User: The target is an IclR-ED domain-containing protein from Rhizobiaceae.

Target sequence: MGMRLPACCTASGRALLAAMTDEEVKTLYPDEKLPQVTKASTETRTELLAILAEARRKGYAVEKGGTRPHMHSYGARVINSQGRSTAGVAVMLYEGDATPDVESKVVTAVQELANRLSRFGQILA

Starting antibody Fv: VH: EVQLVQSGAEVKKPGESLKISCKGSGYTFTDFDIGWVRQMPGKGLEWMGIIKPLLDLTRYSPSFQGQVTISADKSISTAYLQWSSLKASDTAMYYCARWDEEYDGFDFWGQGTLVTVSS VL: DIQMTQSPSSLSASVGDRVTITCRASQSISSSLNWYQQKPGKAPKLLIYAASKLYSGVPSRFSGSGSGTDFTLTISSLQPEDFATYYCQQYYYKPLTFGQGTKVEVK

Co-folded model of the target and the binder:
């Protein structure tokens, strides 16, 4: 039984939020001030919306230190046969290991994991 | 149930090689990191390093960098700790432990492998 | 590297005693601190994570407190099964580091 973390603060949560419109996100977060878990947590909804736009362009979400100090997280979404998000997955990386080569491997791994889970869900469905 | 089962006790001579194992079961092996911890006779716990099996990514404590090799074989859910040339000072109990990011701690530990190195 | 210093190194106590063990970090580690219990011949067990949160199945007589550099493990009423060695461990930076241990012995 672990801590429940706000979706805006996690890479898996950001991957799910990035699939929503900005208006849907504003409905979930009606206040400009966001929940804070660490000092590195994104403070404002305006900042979050910019982060989500970047995640949409890249096809994965990134979160750095906002839930655990000195940890980077990379997230992707799992989709069903209708293209709707059903879950988010993430891989965490210690910041001292976050060279460009290692980050590229993490992104590939989390995207491959999300794709495998999406195919399983579509086959079973 | 989550289990980490380590290979059995070893009696070795200085200069010999050794590879000990830690097999995980009851969970998805690549979802968690595996750390190795040394405990010298009558002493405390020392973190040796950790592997993220998903990425084959290791990080060593500076005290152990170059002294041991940590590896994993995902296909059989097993992590390894290896010496190319044992020293008498390597005589210790060695634990593997699973790092759980939900708790941020070593939540399950192997039973330990006693390594005795004597001439 | 972040050094973790436990105090005392050992103590003698009786069943029913309140036991307090301290752990000091050489620099701030926020709340990134765990406590483990180890009995002779056994692997350690996680007791407390995130400085103050009780791990699943751990009796409520165990509690942790502190943040920054100073941390405390408290056993409110010592039981016979609590005679063991206790270790703090930080995870704020790597390498992960343990305190040297505190042995709680029967008086």
């Amino acid at each position: 039984m672990g801590m429940r973390l706000p979706a805006c603060c996690t890479a898996s949560g950001r991957a799910l939020l990035a699939a929503m419109t900005d208006e849907e996100v504003k409905t979930l977060y009606p206040d400009e001030k966001l929940p804070q878990v660490t000092k590195a947590s994104t403070e404002t909804r305006t900042e979050l919306l910019a982060i989500l736009a970047e995640a949409r362009r890249k096809g994965y979400a990134v979160e750095k230190g906002g839930t655990r100090p000195h940890m980077h997280s990379y997230g992707a979404r799992v989709i069903n046969s209708q293209g709707r998000s059903t879950a988010g997955v993430a891989v965490m990386l210690y910041e001292g290991d976050a060279t460009p080569d290692v980050e590229s491997k993490v992104v590939t791994a989390v995207q491959e994991l999300a794709n495998r889970l999406s195919r399983f869900g579509q086959i079973l469905a | 149930e989550v289990q980490l089962v380590q290979s059995g006790a070893e009696v070795k001579k200085p200069g010999e090689s050794l590879k000990i194992s830690c097999k995980g079961s009851g969970y998805t092996f690549t979802d968690f990191d595996i750390g190795w911890v040394r405990q010298m006779p009558g002493k405390g716990l020392e973190w040796m390093g950790i592997i993220k099996p998903l990425l084959d990514l290791t990080r060593y404590s500076p005290s152990f960098q170059g002294q041991v090799t940590i590896s994993a074989d995902k296909s059989i859910s097993t992590a390894y700790l290896q010496w190319s040339s044992l020293k008498a000072s390597d005589t210790a109990m060695y634990y593997c432990a699973r790092w759980d990011e939900e708790y941020d701690g070593f939540d399950f530990w192997g039973q330990g492998t006693l390594v005795t190195v004597s001439s | 590297d972040i050094q973790m210093t436990q105090s005392p190194s050992s103590l003698s106590a009786s069943v029913g005693d309140r036991v307090t063990i301290t752990c000091r970090a050489s620099q701030s580690i926020s709340s990134s601190l765990n406590w483990y219990q180890q009995k002779p011949g056994k692997a350690p067990k996680l007791l407390i994570y995130a400085a103050s949160k009780l791990y699943s199945g751990v009796p409520s007589r165990f509690s942790g407190s502190g943040s920054g550099t100073d941390f405390t493990l408290t056993i409110s009423s010592l039981q016979p099964e609590d005679f063991a060695t206790y270790y703090c461990q930080q995870y704020y930076y790597k390498p992960l580091t343990f305190g040297q241990g505190t042995k709680v012995e029967v008086k």

Structures and outcomes here are all computed, with each change judged from a predicted interface rather than measured. Numbering is sequential along each chain; H: and L: mark the antibody's heavy and light chains, and unprefixed residues are the target's.

What does H:L55I + H:E101D + L:Y91H do? H:L55 in CDR-H2 rests on V106, H:E101 in CDR-H3 touches M92 and hydrogen-bonds to R68 through its backbone, and L:Y91 has no stable contact.

Reply: The combination is computed to be favorable and becomes the best design so far. H:I55 rests on K105, H:D101 keeps the glutamate's contacts, and L:H91 stays unengaged. Such similar contacts leave the gain unexplained.

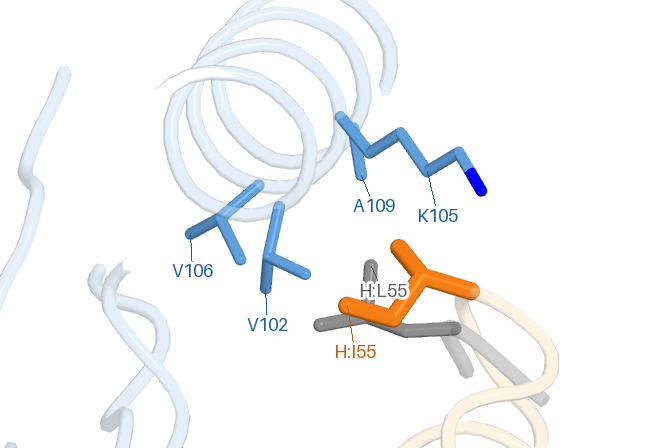
H:L55I beside V102, K105, V106 and A109, with the old side chain gray, the new orange and target residues blue. Each close-up shows one of several predicted models, with close polar atoms joined by dashes; some don't hold up in repeat predictions, and the text doesn't count them.

User: What about H:D104G, where the aspartate forms a salt bridge with R68?

Reply: This is computed to be favorable and carries forward. Glycine only grazes R68, but L:H91 now hydrogen-bonds to it and H:D101 reaches M71, while H:R59 trades Y94 and G96 for packing against D97. Removing the side chain may let neighbors settle around R68.

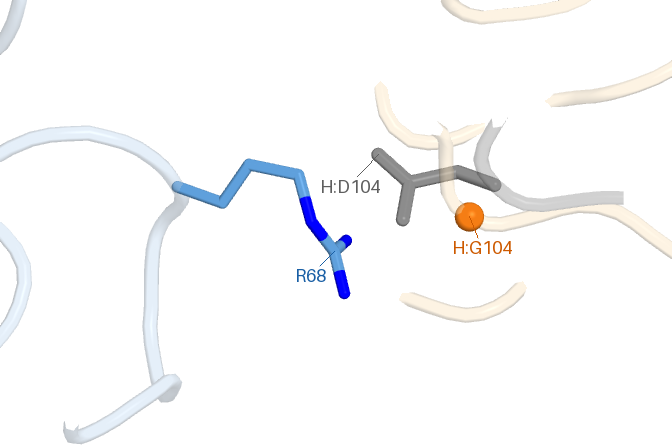
H:D104G beside R68.

User: And H:I55L + H:E102F + L:K94L? H:I55 lies against K105 and V106, H:E102 brushes R68 and M92, and L:K94 touches Y94 and pairs with D97.

Reply: The result is computed to be strongly unfavorable, with no reliable placement of the antibody. Losing the charge pair with D97 may contribute, though the changes are not separated.

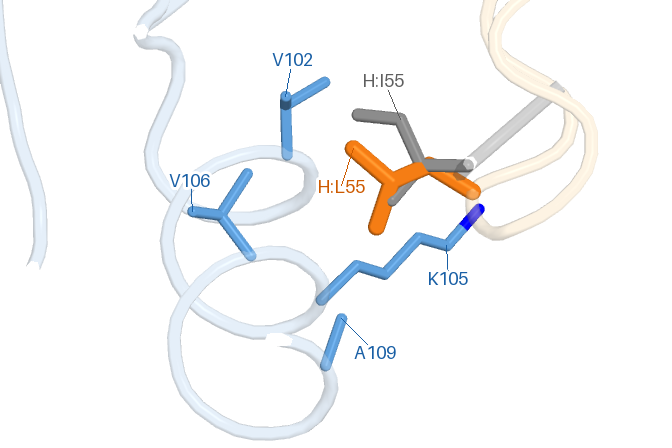
H:I55L beside V102, K105, V106 and A109.

User: How does H:K52L + H:I55P + H:D101Y fare? H:K52 hydrogen-bonds to M92's backbone and touches L93, H:I55 meets the K105 helix, and H:D101 contacts R68, M71 and M92.

Reply: It is computed to be very unfavorable, and the binding geometry becomes uncertain. Leucine cannot replace lysine's hydrogen bond, proline may distort CDR-H2, and tyrosine may crowd the site.

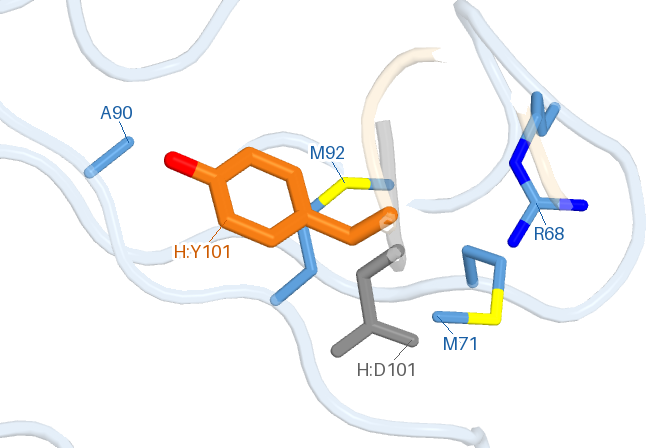
H:D101Y, laid onto the earlier pose, beside R68, M71, A90 and M92.

User: Consider H:D101T + H:Y103H + H:G104A, all in CDR-H3. Beyond H:D101's contacts, H:Y103 just reaches M1 and H:G104 grazes R68.

Reply: Together they are computed to be strongly unfavorable, yielding no dependable pose. Altering so much of one loop might disturb its shape.

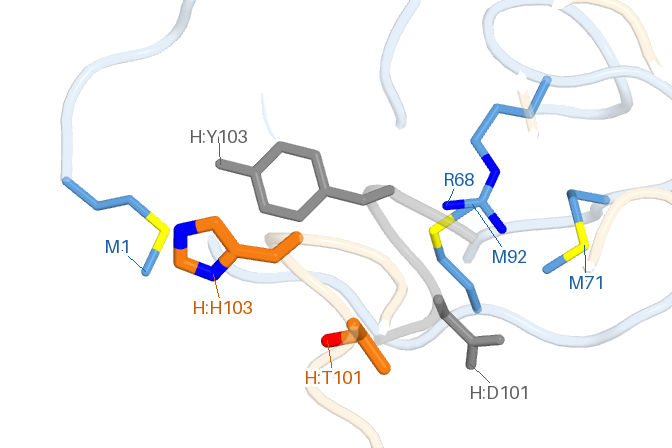
H:D101T + H:Y103H beside M1, R68, M71 and M92.

User: What of H:D101L + H:Y103L + L:Y49H? The heavy-chain residues sit as before, and framework residue L:Y49 has no lasting contact.

Reply: This set is computed to be unfavorable. H:L101 keeps the aspartate's contacts, H:L103 skims R68, L:H49 stays free, and L:Y92 loses P69. Leucine may suit the vicinity of positively charged R68 less than aspartate does.

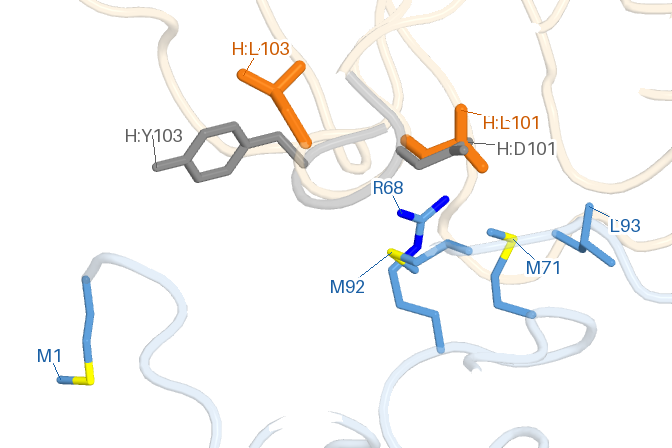
H:D101L + H:Y103L beside M1, R68, M71, M92 and L93.

User: Does H:D31Y matter? This CDR-H1 aspartate makes no consistent contact.

Reply: It is computed to be about neutral and is not kept. The tyrosine reaches L113, but that nonpolar contact apparently adds little here.

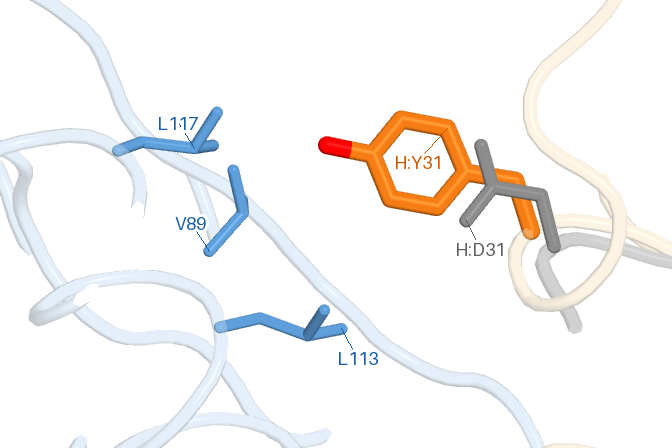
H:D31Y beside V89, L113 and L117.

User: What happens with H:L54S + L:Y92L + L:Y93V? H:L54 covers V91 and A109. Both CDR-L3 tyrosines touch and hydrogen-bond to H70, and L:Y92 also meets P69.

Reply: The design is computed to be highly unfavorable, with no trustworthy pose. Serine offers little to a nonpolar patch, and neither leucine nor valine has a hydroxyl for H70, so two anchors probably weaken at once.

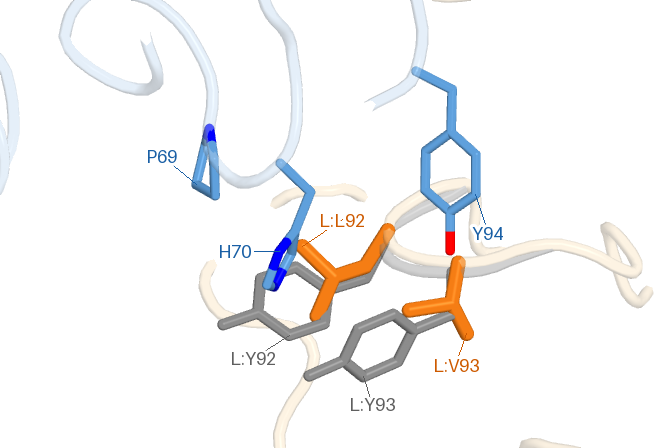
L:Y92L + L:Y93V, laid onto the earlier pose, beside P69, H70 and Y94.

User: And H:F106Y + L:Y49G + L:K53S, where none of the old residues holds a steady contact?

Reply: These are computed to be favorable, giving a new best design so far. The replacements make no steady contact either, so any explanation, such as extra room near the target's N-terminus, is speculative.

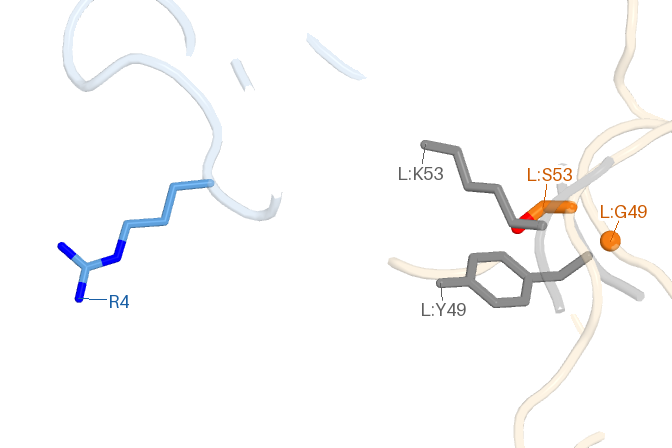
L:K53S + L:Y49G beside R4.

User: How about H:D101E + H:E102K + L:Y93D? H:D101 contacts R68, M71 and M92, H:E102 brushes R68 and M92, and L:Y93 lies against H70.

Reply: The outcome is computed to be unfavorable. H:E101 adds a salt bridge with R68, L:D93 hydrogen-bonds to Y94, and H:R59 trades packing on D97 for a bond to G96's backbone. H:K102 remains peripheral, though its positive charge near R68 may offset the new bonds.

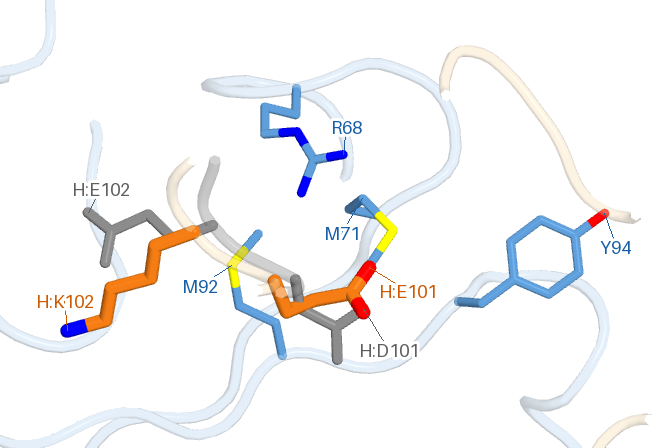
H:D101E + H:E102K beside R68, M71, M92 and Y94.

User: What does L:K94L do alone? The lysine rests on Y94 and forms a salt bridge with D97.

Reply: Alone, it is computed to be strongly unfavorable. Leucine keeps Y94 but cannot pair with D97, while H:L57 loses V102 and H:D101 loses M71. The lysine's charge seems to help secure this pose.

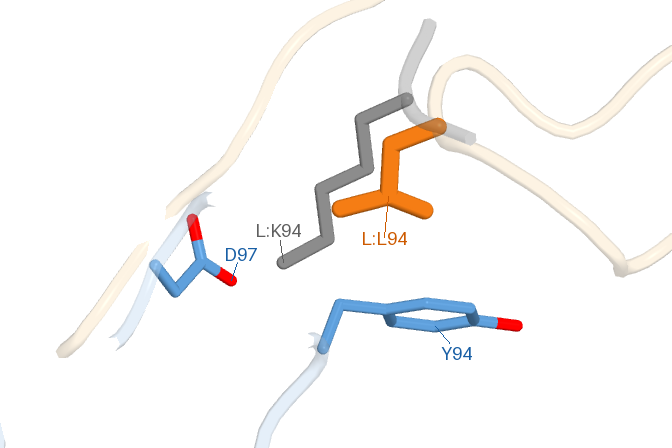
L:K94L beside Y94 and D97.

User: What about H:D31Y + L:K94L + L:L96K? H:D31 is unengaged, L:K94 holds Y94 and D97, and L:L96 only skims Y94.

Reply: This combination is computed to be favorable and becomes the best design so far. The pose shifts: H:Y31 nestles among V89, A90, L113 and L124 and hydrogen-bonds to A90's backbone, while L:L94 and L:K96 both meet Y94. H:K52 moves from L93 to V91, H:D101 bonds to M92's backbone, H:E102 bonds to S12, and H:L57 loses its packing on D97 and V102.

Neither H:D31Y nor L:K94L helped alone, so the changes appear interdependent, perhaps because the new pose seats the tyrosine and relies less on D97. L:L96K has no separate test.

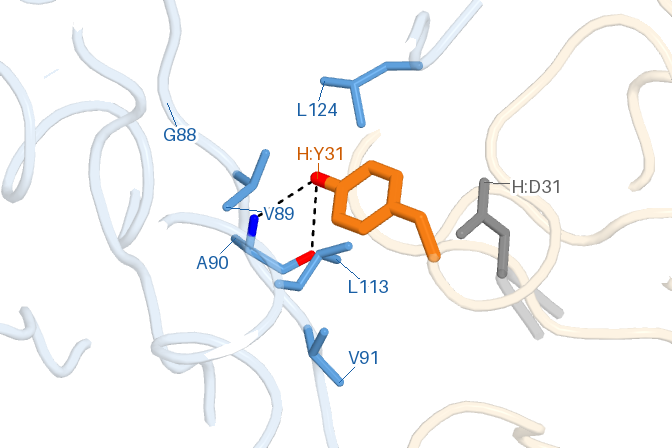
H:D31Y beside G88, V89, A90, V91, L113 and L124.

User: And H:G26M + L:S53L + L:L94V? H:G26 grazes I123 and A125, L:S53 now touches M3, and L:L94 rests on Y94.

Reply: They are computed to be very unfavorable. H:M26 and L:L53 find no stable partner, and L:V94 meets D97 instead of Y94. H:Y31 and H:E102 stop packing on A90 and L:S30 loses P69, suggesting the whole fit loosens.

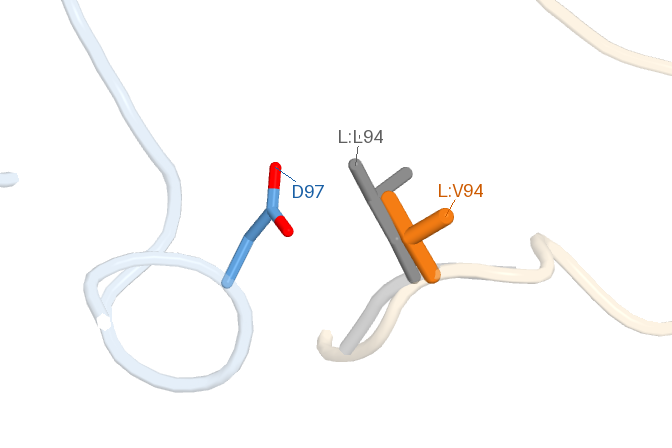
L:L94V beside D97, with the old binder laid onto the new pose.

User: How does H:T30V + H:L57Y + H:D101E turn out? H:T30 brushes L113 and R116, H:L57 brushes L93 and D97, and H:D101 bonds to R68 and M92's backbone.

Reply: It is computed to be unfavorable. H:V30 still skims L113, H:Y57 hydrogen-bonds to D97, and H:E101 gains a salt bridge with R68 but loses the M92 bond. H:K52 releases V91, and H:E102 releases S12 and A90. The longer glutamate may fit this strand less well, though it is not isolated.

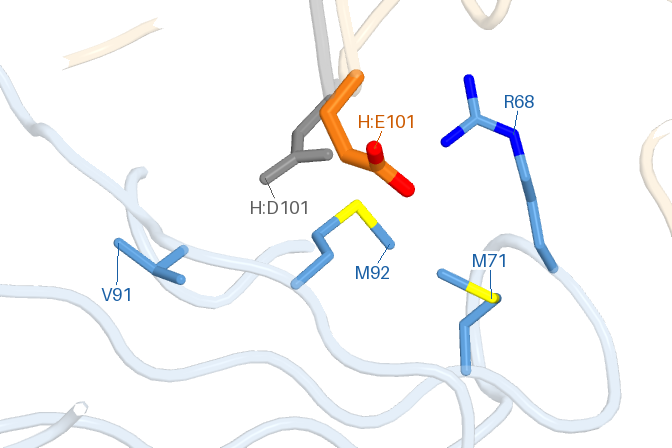
H:D101E beside R68, M71, V91 and M92.

User: What of H:L54F + H:D101G + L:Y93W? H:L54 covers V91, A109 and L113, H:D101 holds R68 and M92, and L:Y93 hydrogen-bonds to H70.

Reply: The effect is computed to be strongly unfavorable. H:F54 adds V110, H:G101 keeps only its backbone bond to R68, and L:W93 touches H70 and E95 without the hydrogen bond. Contacts grow around L93 and D97, but H:Y31 loses A90 and H:E102 loses S12. Extra bulk apparently cannot replace those polar links.

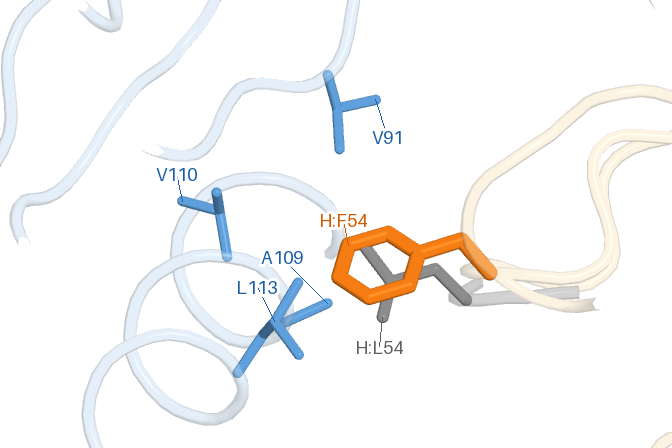
H:L54F beside V91, A109, V110 and L113.

User: And H:T28F + H:I55F + H:Y103E? H:T28 hydrogen-bonds to I123's backbone and touches L124, H:I55 meets K105 and V106, and H:Y103 covers G2 and M3.

Reply: This design is computed to be highly unfavorable. H:F28 leaves I123 for L113, R116 and L117, H:F55 adds V102, and H:E103 hardly reaches G2. H:Y31 loses V89 and A90 and meets A109, so the larger rings may pull it away from the strand.

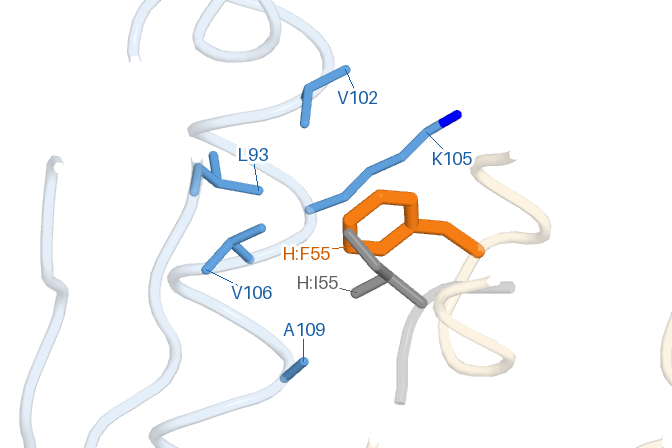
H:I55F beside L93, V102, K105, V106 and A109.

User: Which design is best overall, and what does this target want?

Reply: The design that adds H:D31Y + L:K94L + L:L96K is best, with a confidently modelled interface computed to be far more favorable than the start. It also carries H:L55I + H:E101D + H:D104G + H:F106Y + L:Y49G + L:K53S + L:Y91H.

Final sequence: VH: EVQLVQSGAEVKKPGESLKISCKGSGYTFTYFDIGWVRQMPGKGLEWMGIIKPLIDLTRYSPSFQGQVTISADKSISTAYLQWSSLKASDTAMYYCARWDDEYGGYDFWGQGTLVTVSS VL: DIQMTQSPSSLSASVGDRVTITCRASQSISSSLNWYQQKPGKAPKLLIGAASSLYSGVPSRFSGSGSGTDFTLTISSLQPEDFATYYCQQHYYLPKTFGQGTKVEVK

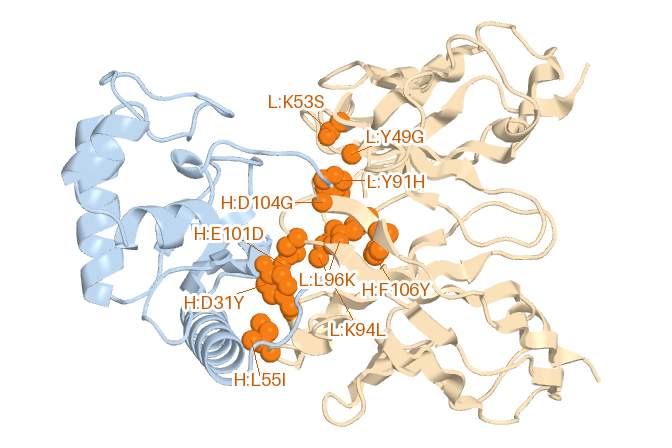
The final complex, with the target pale blue, the binder pale orange and side chains that differ from the start as orange spheres.

The predictions favor hydrogen bonds to the backbone of the target's V89 to M92 strand, from H:Y31, H:K52 and a short acidic H:D101, with H:Y31 also filling the nonpolar site by L113 and L124. Medium aliphatic side chains at H:54 and H:55 suit the adjacent helix. Small polar H:T28 holds I123, H:E102 reaches S12, H:Y103 covers M3, H:R59 pairs with D97, and glycine suits H:104 beside R68. On the light chain, they favor tyrosines at L:92 and L:93 for H70, and L:L94 with L:K96 against Y94.

They disfavor L:K94L alone and, less certainly because the changes came in groups, aromatic bulk at H:28, H:54 or H:55, replacing H:D101, and losing the tyrosines at H70. An added salt bridge to R68 is no guarantee of better predicted binding.